Nanobody variants against a Bacillus DUF1653 domain-containing protein

The surface covered by this nanobody was built mostly from β-strands, with exposed aromatic side chains and acidic residues in the adjoining loops. It belonged to a DUF1653 domain-containing protein from Bacillus, whose sequence here may represent a single domain.

Target sequence: MRVKDLILNQFTKGKKYEITHYDEDNGFTKYKGAVEAIDSTSIFVIVYECDGEKDEGSTWIHWREIDAIEEIE

Starting nanobody sequence: DVQLVESGGGLVQAGGSLRLSCAASGFTFGDYFMYWGRQAPGKGREWVSGIFPEGGSTAYAKSVKGRFTISRDNAKNTLYLQMNNLKPEDTALYYCARARRGPWRRTYWGQGTQVTVSS

Predicted starting complex, target first:
């Protein structure tokens, strides 16, 4: 079982999640958004909240950079 | 600076087709997830379709799946959206966008190109 599959299989397209993203340049970022695309390594998220503040953007996150996942109703 | 310039919009009858283009500059185009969104009058922005850089995997909103096809030409730094079997509800300002990485890098949007579908 590949670790990337364990992580990426937590997501269902169109559902909303709180995702903690870690990268060396920016540290930790918490996104709330809908995961709209998933490929073999990454997710694409339409974001409505970033670090507790309203957001209208999007982000694309590699599986290695996903620190935590929580499904939102 | 990052620039995204859309073209190819217009007025078309229901059932018709249009091909949108997005010319990108100021970044390594092939390294980024790129996508199309749209905004109809009086509504919020809506996700339409996206394409991953590696392998070219694609994704579509339910409302356009089977009718729209996203593609990219990394040699020409251009993103495309082929829209077939257009419906009046597809009427919107269509914009291309580059997904961000991290909180400090912006999502970049183009100015948009208007698509109007008459019935």
């Amino acid at each position: 079982m590949r670790v990337k599959d364990l992580i990426l299989n937590q997501f269902t397209k169109g559902k909303k999640y709180e995702i903690t993203h870690y990268d060396e340049d920016n540290g930790f970022t918490k996104y709330k958004g809908a995961v709209e695309a998933i490929d073999s390594t990454s997710i694409f998220v339409i974001v409505y909240e970033c670090d507790g503040e309203k957001d209208e953007g999007s982000t694309w996150i590699h599986w290695r950079e996903i620190d935590a996942i929580e499904e939102i109703e | 600076d990052v620039q995204l310039v859309e073209s190819g919009g217009g007025l078309v009858q229901a059932g018709g087709s249009l091909r949108l283009s997005c010319a990108a500059s100021g970044f390594t185009f092939g390294d980024y997830f790129m996508y199309w969104g749209r905004q109809a009058p009086g509504k919020g922005r809506e996700w339409v379709s996206g394409i991953f850089p590696e392998g070219g995997s694609t994704a579509y909103a339910k409302s356009v799946k089977g009718r729209f096809t996203i593609s990219r030409d990394n040699a020409k730094n251009t993103l495309y959206l082929q829209m077939n079997n257009l419906k009046p509800e597809d009427t919107a300002l269509y914009y291309c966008a580059r997904a961000r990485r991290g909180p400090w890098r912006r999502t970049y949007w183009g100015q948009g190109t208007q698509v109007t579908v008459s019935s």

All structures and binding effects described here were computed, not measured. Numbering runs sequentially along each chain and follows no antibody scheme.

In the starting model, the binder's loops CDR1 and CDR2 lay over target Ala37, Phe44 and Trp60, while CDR3 ran beside the target strand from Ser58 to Trp60. Each candidate was made from, and compared with, the best design so far, called the reference. The starting nanobody was the first reference.

1. This candidate had leucine in place of Phe33 and glycine in place of Pro103. The phenylalanine had touched target Ala37, Phe44 and Trp60, and the proline target Asn26 and Thr29. Once the binder took on both mutations, its predicted engagement was severely impaired. No reliable pose emerged. Lost aromatic packing or a looser CDR3 could have been responsible, but the pair did not separate these effects.

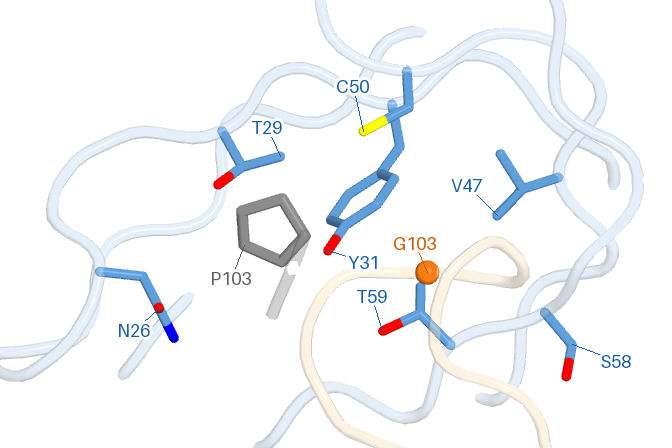
Glycine in place of Pro103, overlaid on the reference pose near target Asn26 and Thr29, with the old residue gray, the new orange and the target blue. Throughout, dashed lines are the polar contacts of just the one model drawn; only those that persist from model to model count as bonds in the text.

2. Isoleucine in place of Phe33 changed only the residue lying against target Ala37, Phe44 and Trp60. Against the reference, it lost heavily on predicted binding. The binder could not be placed with confidence, suggesting that a branched aliphatic group was a poor substitute for a flat ring beside the target's aromatics.

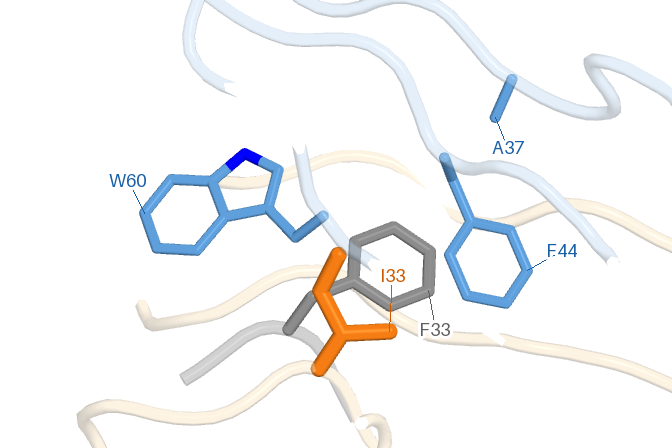
Isoleucine in place of Phe33, with target Ala37, Phe44 and Trp60.

3. Glutamate in place of Asp31 lengthened a CDR1 side chain that only grazed target Trp60. Carrying it, the binder was predicted to bind much like the reference, which was retained. Glutamate was equally peripheral, which probably explained why an extra methylene with the same charge mattered little.

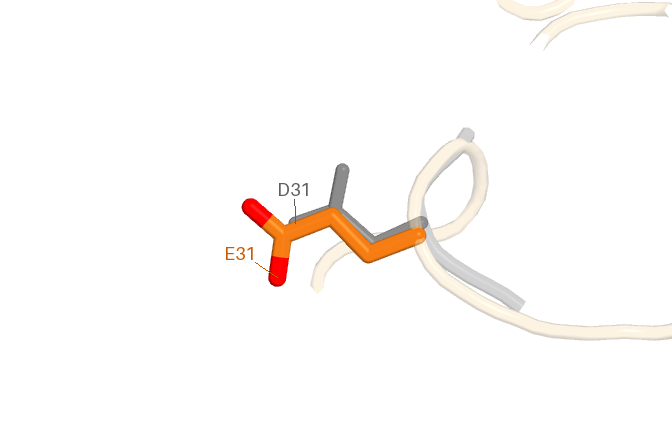
Glutamate in place of Asp31, with no target residue near enough to draw.

4. Leucine in place of Tyr35 removed a CDR1 ring that rested on target Phe44 and Ser58 and hydrogen-bonded to that serine. Under this mutation, modelled binding was worse. Leucine reached only Phe44, while binder Phe33 and Ala59 lost target Ala37, and binder Trp47 lost target Phe44. The tyrosine seemed to help seat its neighbours as well as make its own contacts.

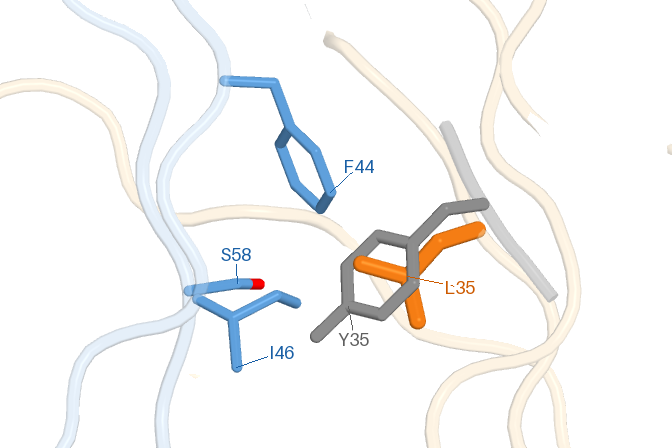
Leucine in place of Tyr35, with target Phe44, Ile46 and Ser58.

5. Leucine in place of Pro53 came with glutamine in place of Arg100. The proline had touched target Trp60; the arginine had formed a salt bridge to target Asp55 and, through its backbone, hydrogen bonds to target Ser58, Thr59 and Trp60. For this candidate, predicted affinity fell. Leucine still met Trp60, but glutamine lacked the salt bridge, the Ser58 bond and the packing against Thr59. Those losses may have contributed, although neither mutation was tested alone.

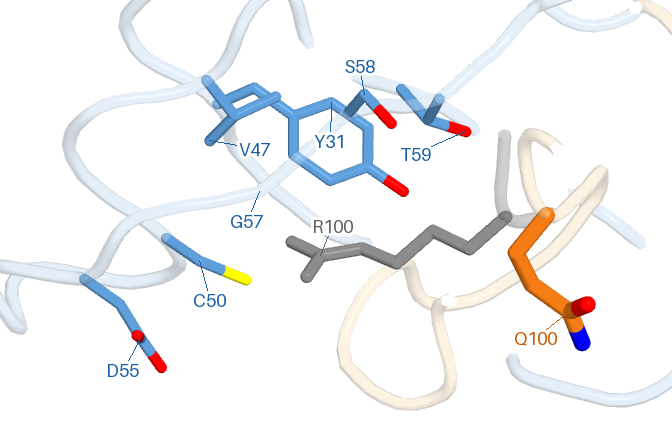
Glutamine in place of Arg100, with target Asp55, Ser58 and Thr59.

6. Histidine in place of Pro103 altered the CDR3 contact with target Asn26 and Thr29. When it was introduced, the predicted complex was far weaker. There was no dependable pose to inspect. Proline restricts the backbone, so its removal may have disturbed the shape of the loop.

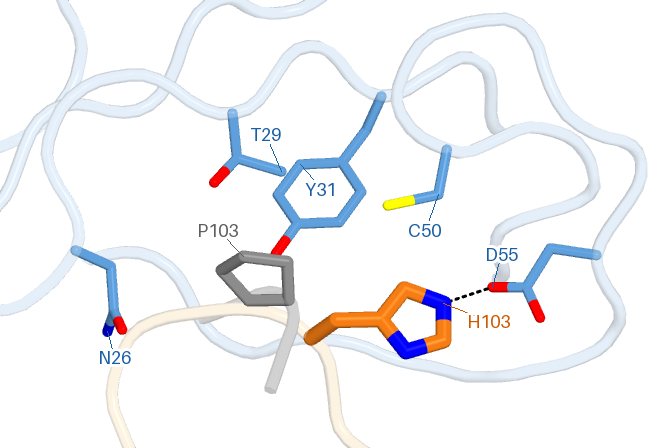
Histidine in place of Pro103, with target Asn26, Thr29 and Tyr31.

7. Tyrosine in place of Pro103 put a larger ring at the same contact with target Asn26 and Thr29. With this mutation, the binder's expected engagement was impaired. The pose shifted: tyrosine lay against target Tyr31, Val47, Cys50, Gly57 and Ser58 and hydrogen-bonded to target Asp55. Meanwhile, binder Tyr35 lost its bond to target Ser58, and binder Glu46 approached the like-charged target Glu56. The new contacts apparently did not repay the rearrangement.

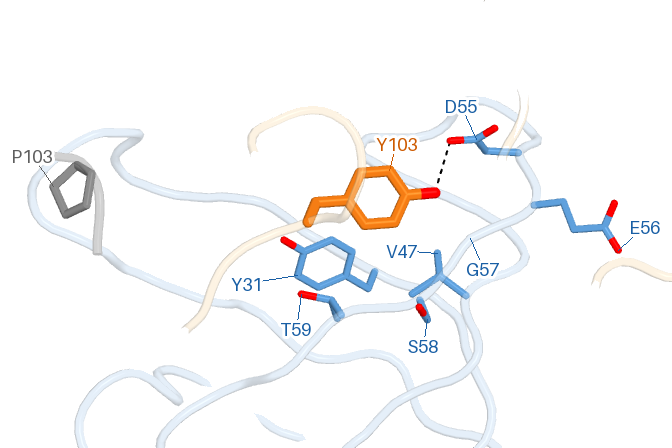
Tyrosine in place of Pro103 near target Tyr31, Val47 and Asp55, with the reference overlaid on the candidate's pose.

8. Leucine in place of Pro103 was paired with valine in place of Thr107. The proline had rested on target Asn26 and Thr29, and the threonine had hydrogen-bonded to the side chain and backbone of target Ser58. The pair lost badly to the reference on computed binding. No trustworthy arrangement was found; both the missing loop constraint and the missing hydroxyl were plausible causes.

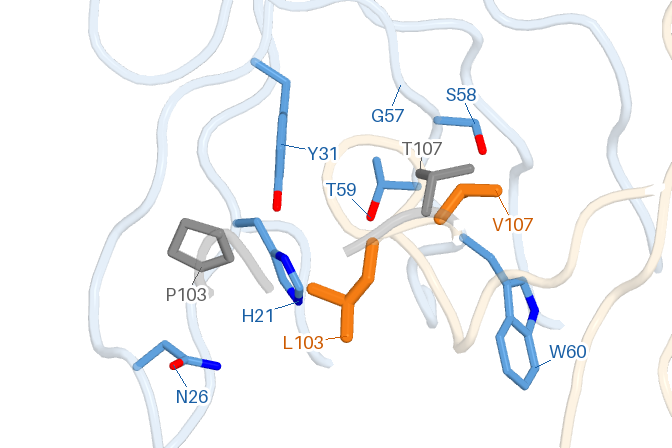
Leucine in place of Pro103 and valine in place of Thr107, overlaid on the reference pose near target Asn26 and Ser58.

9. Tyrosine stood in place of both Arg100, the partner of target Asp55, and Thr107, the partner of target Ser58. Carrying both rings, the binder was predicted to bind far worse. Its position was uncertain, so crowding along the target strand remained only a possible explanation.

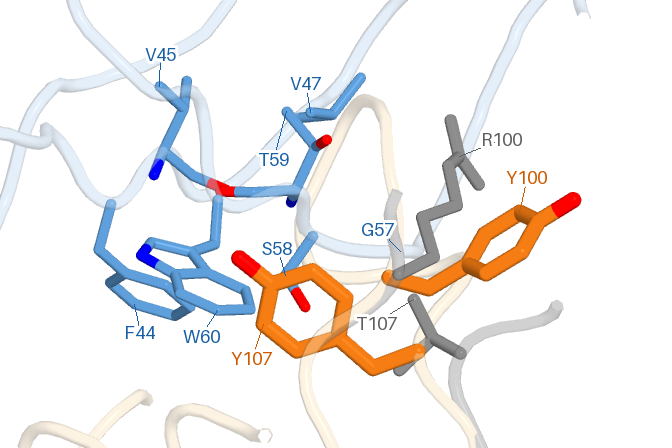
Tyrosines in place of Arg100 and Thr107, overlaid on the reference pose near target Phe44, Ser58 and Trp60.

10. Phenylalanine in place of Tyr35 and valine in place of Thr107 stripped the hydroxyls from residues that hydrogen-bonded to target Ser58. Under these mutations, predicted binding was worse. Phenylalanine still touched target Phe44 and Ser58, and valine touched target Gly57 and Ser58, but the hydrogen bonds were gone. Similar shape seemed insufficient here, though the cost could not be divided between the positions.

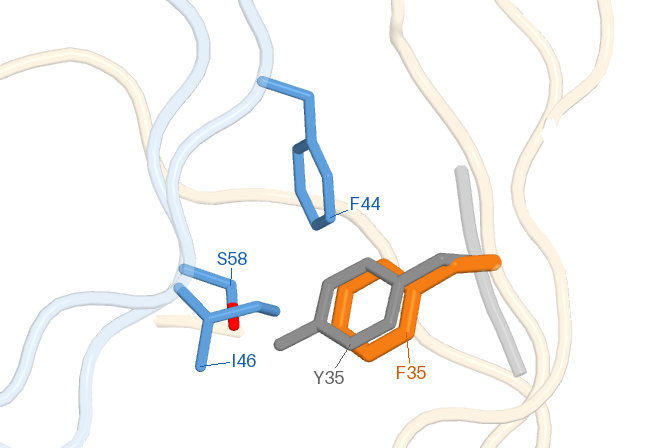
Phenylalanine in place of Tyr35, with target Phe44, Ile46 and Ser58.

11. Isoleucine in place of Phe33 was combined with asparagine in place of Arg100. The ring had met target Ala37, Phe44 and Trp60, and the arginine target Asp55 and the nearby strand. For this candidate, computed affinity fell sharply. No credible pose was obtained. Isoleucine alone had behaved similarly, so little could be inferred about asparagine.

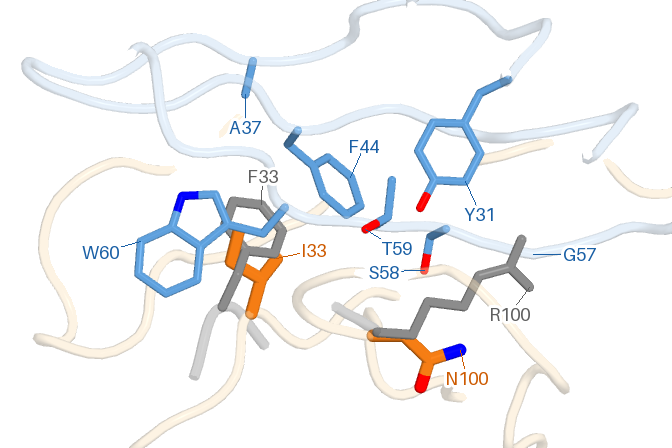
Asparagine in place of Arg100 and isoleucine in place of Phe33, with target Phe44, Ser58 and Trp60.

12. Serine in place of Gly55 added a small side chain at a CDR2 position with no consistent target contact. When it was introduced, the modelled complex was tighter, and this candidate replaced the starting design as the reference. Serine touched and hydrogen-bonded to target Asp39, while binder Phe52 gained target Ile43. Offering a hydroxyl to the carboxylate probably extended the interface.

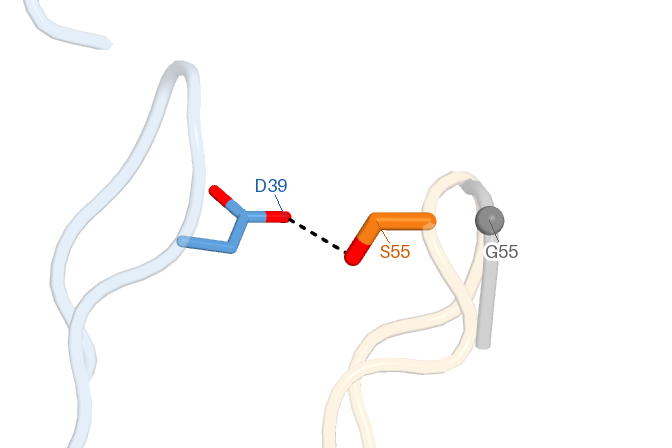
Serine in place of Gly55, with target Asp39.

13. Lysine in place of Ala59 lengthened a CDR2 residue that touched target Ala37. Once the binder took it on, predicted engagement was enhanced, making this the reference. Lysine contacted target Ala37 and Asp39 and hydrogen-bonded to the backbone of target Ile38. Nearby packing was redistributed, with binder Tyr32 gaining target Trp60 and binder Phe33 losing target Ala37. The added reach apparently outweighed any repulsion from target Lys13.

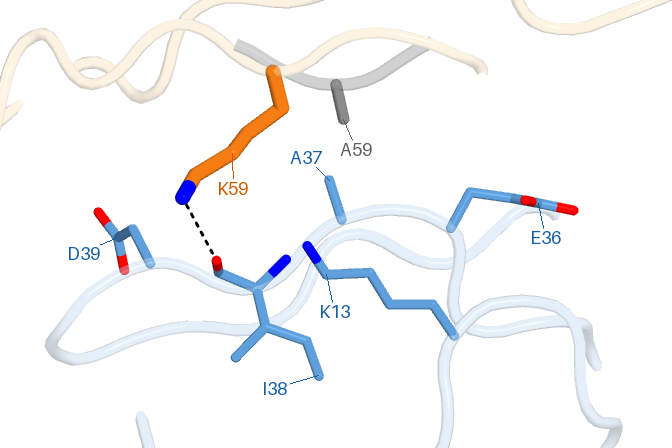
Lysine in place of Ala59, with target Lys13, Ala37, Ile38 and Asp39.

14. Glycine in place of Arg101 removed a CDR3 side chain that lay on target Trp60, hydrogen-bonded to its backbone and formed a salt bridge with target Glu65. Against the reference, it lost by a wide margin on predicted binding. Glycine scarcely reached Trp60, and binder Tyr32 lost that contact too. The missing interactions, perhaps with added loop flexibility, were the likely cause.

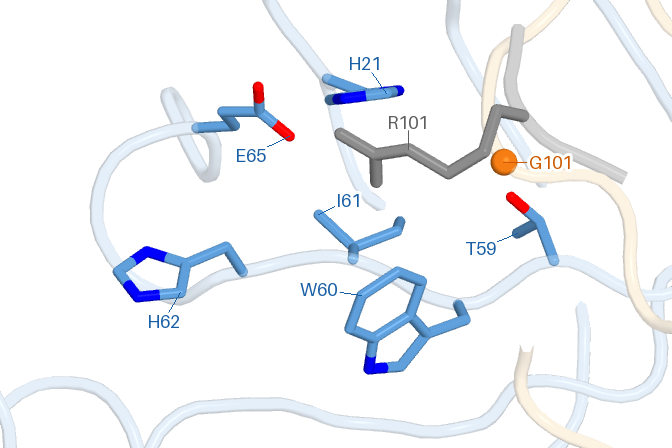
Glycine in place of Arg101, with target Trp60, His62 and Glu65.

15. Serine in place of Arg100 came with arginine in place of Gly102. The old arginine had paired with target Asp55 and bonded along the strand; the glycine had only brushed target Asn26, Tyr31 and Thr59. Carrying both mutations, the binder was predicted to bind better and became the reference. Serine lost the salt bridge but kept backbone bonds to target Ser58 and Thr59. The new arginine formed a salt bridge with target Asp23, hydrogen-bonded to target His21 and Gly27, and touched target Asn26. This patch offered a plausible explanation, but the gain belonged to the pair.

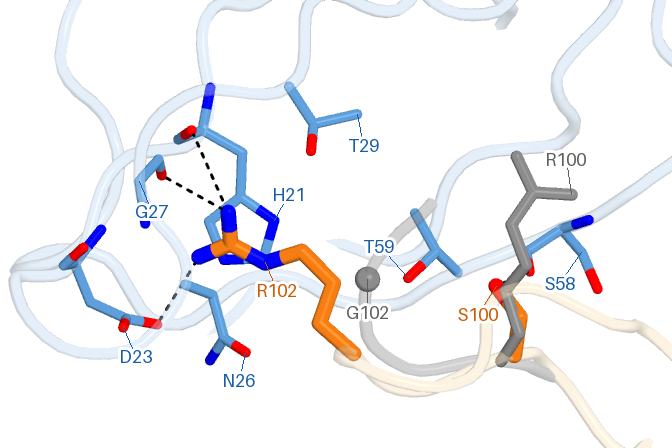
Serine in place of Arg100 and arginine in place of Gly102, with target His21, Asp23, Gly27 and Ser58.

16. Alanine in place of Lys59 accompanied phenylalanine in place of Arg105. The lysine had contacted target Ala37, Ile38 and Asp39, while the arginine had bonded to target Thr29 and paired with target Asp51. For this candidate, predicted affinity rose, and both mutations were carried forward. Alanine kept only Ala37. Phenylalanine settled against target Tyr31, Val47, Cys50 and Asp55 through Gly57, with a backbone hydrogen bond to target Ser58. Covering this partly hydrophobic patch may have compensated for the lost polar contacts, although the two effects were not separated.

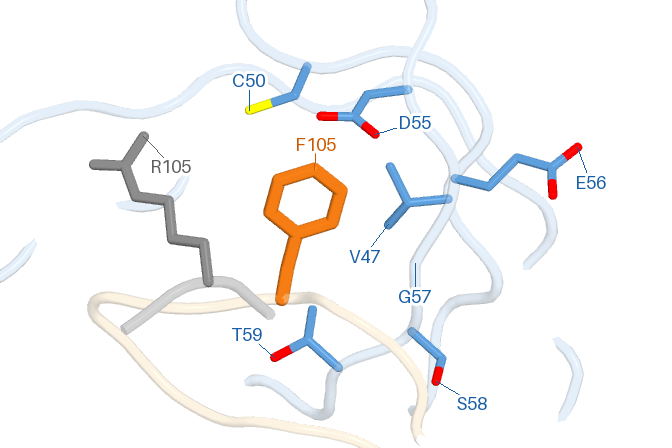
Phenylalanine in place of Arg105, with target Val47, Cys50, Gly57 and Ser58.

17. Arginine in place of Phe52 exchanged a CDR2 ring that touched target Ala37 through Asp39, Ser42 through Phe44, and Trp60. When it was introduced, the computed complex was much weaker. No pose could be assigned reliably. A flexible, charged side chain was probably ill suited to this enclosed site, despite the nearby aspartate.

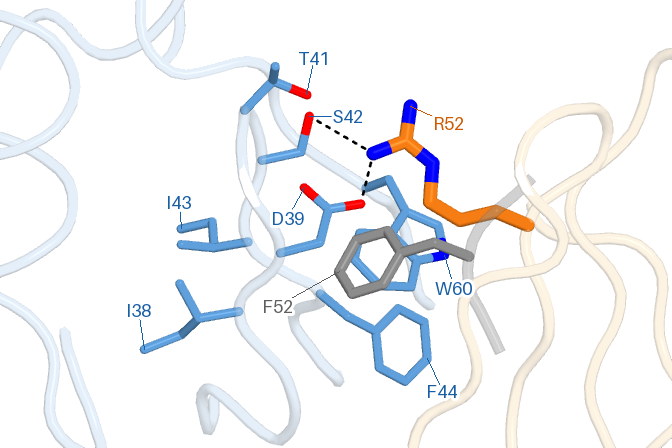
Arginine in place of Phe52, with target Asp39, Phe44 and Trp60.

18. Lysine in place of Arg106 kept the charge of a CDR3 residue that only skimmed target Gly57 and Ser58. With this mutation, expected engagement was roughly preserved, and the reference stayed unchanged. Lysine formed a salt bridge with target Asp55; the contacts did not explain why this brought no clear benefit.

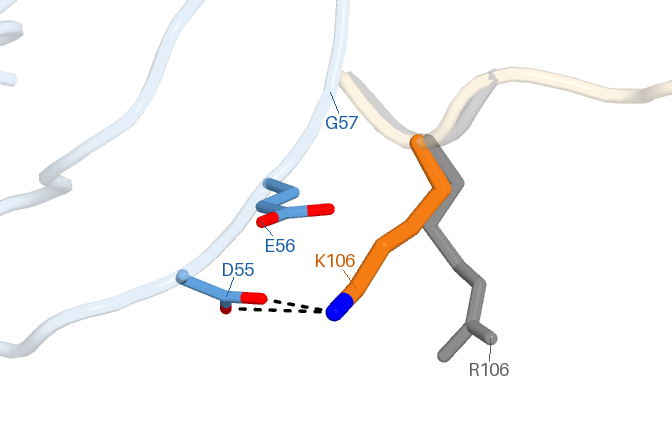
Lysine in place of Arg106, with target Asp55, Glu56 and Gly57.

The best design overall was candidate 16, predicted to bind far better than the start and modelled with a confident interface. It carried serine in place of Gly55, serine in place of Arg100, arginine in place of Gly102 and phenylalanine in place of Arg105. Binder position 59 had returned to alanine.

Final nanobody sequence: DVQLVESGGGLVQAGGSLRLSCAASGFTFGDYFMYWGRQAPGKGREWVSGIFPESGSTAYAKSVKGRFTISRDNAKNTLYLQMNNLKPEDTALYYCARASRRPWFRTYWGQGTQVTVSS

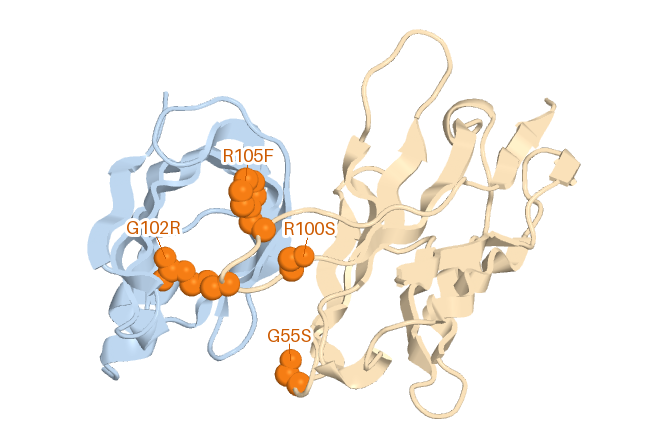
The final complex, with the target pale blue, the binder pale orange and side chains that differ from the start as orange spheres.

The predictions favored a binder that covered target Phe44 and Trp60 with aromatic rings at positions 33 and 52, supported by binder Arg101 lying on that tryptophan. Target Ser58 was best served by hydroxyl-bearing partners, binder Tyr35 and Thr107, with the CDR3 backbone hydrogen-bonded along the same strand. A small hydrogen-bond donor at binder position 55 suited target Asp39.

They also favored arginine at binder position 102, reaching target Asp23, and phenylalanine at 105, over target Tyr31, Val47 and Cys50. Each was assessed only with a companion mutation, serine at 100 and alanine at 59 respectively. The changes to avoid were aliphatic replacements for binder Phe33 or Tyr35, arginine at 52, removal of the Arg101 side chain and the tested replacements for Pro103. Swaps that kept the charge at the peripheral binder positions 31 and 106 made little predicted difference.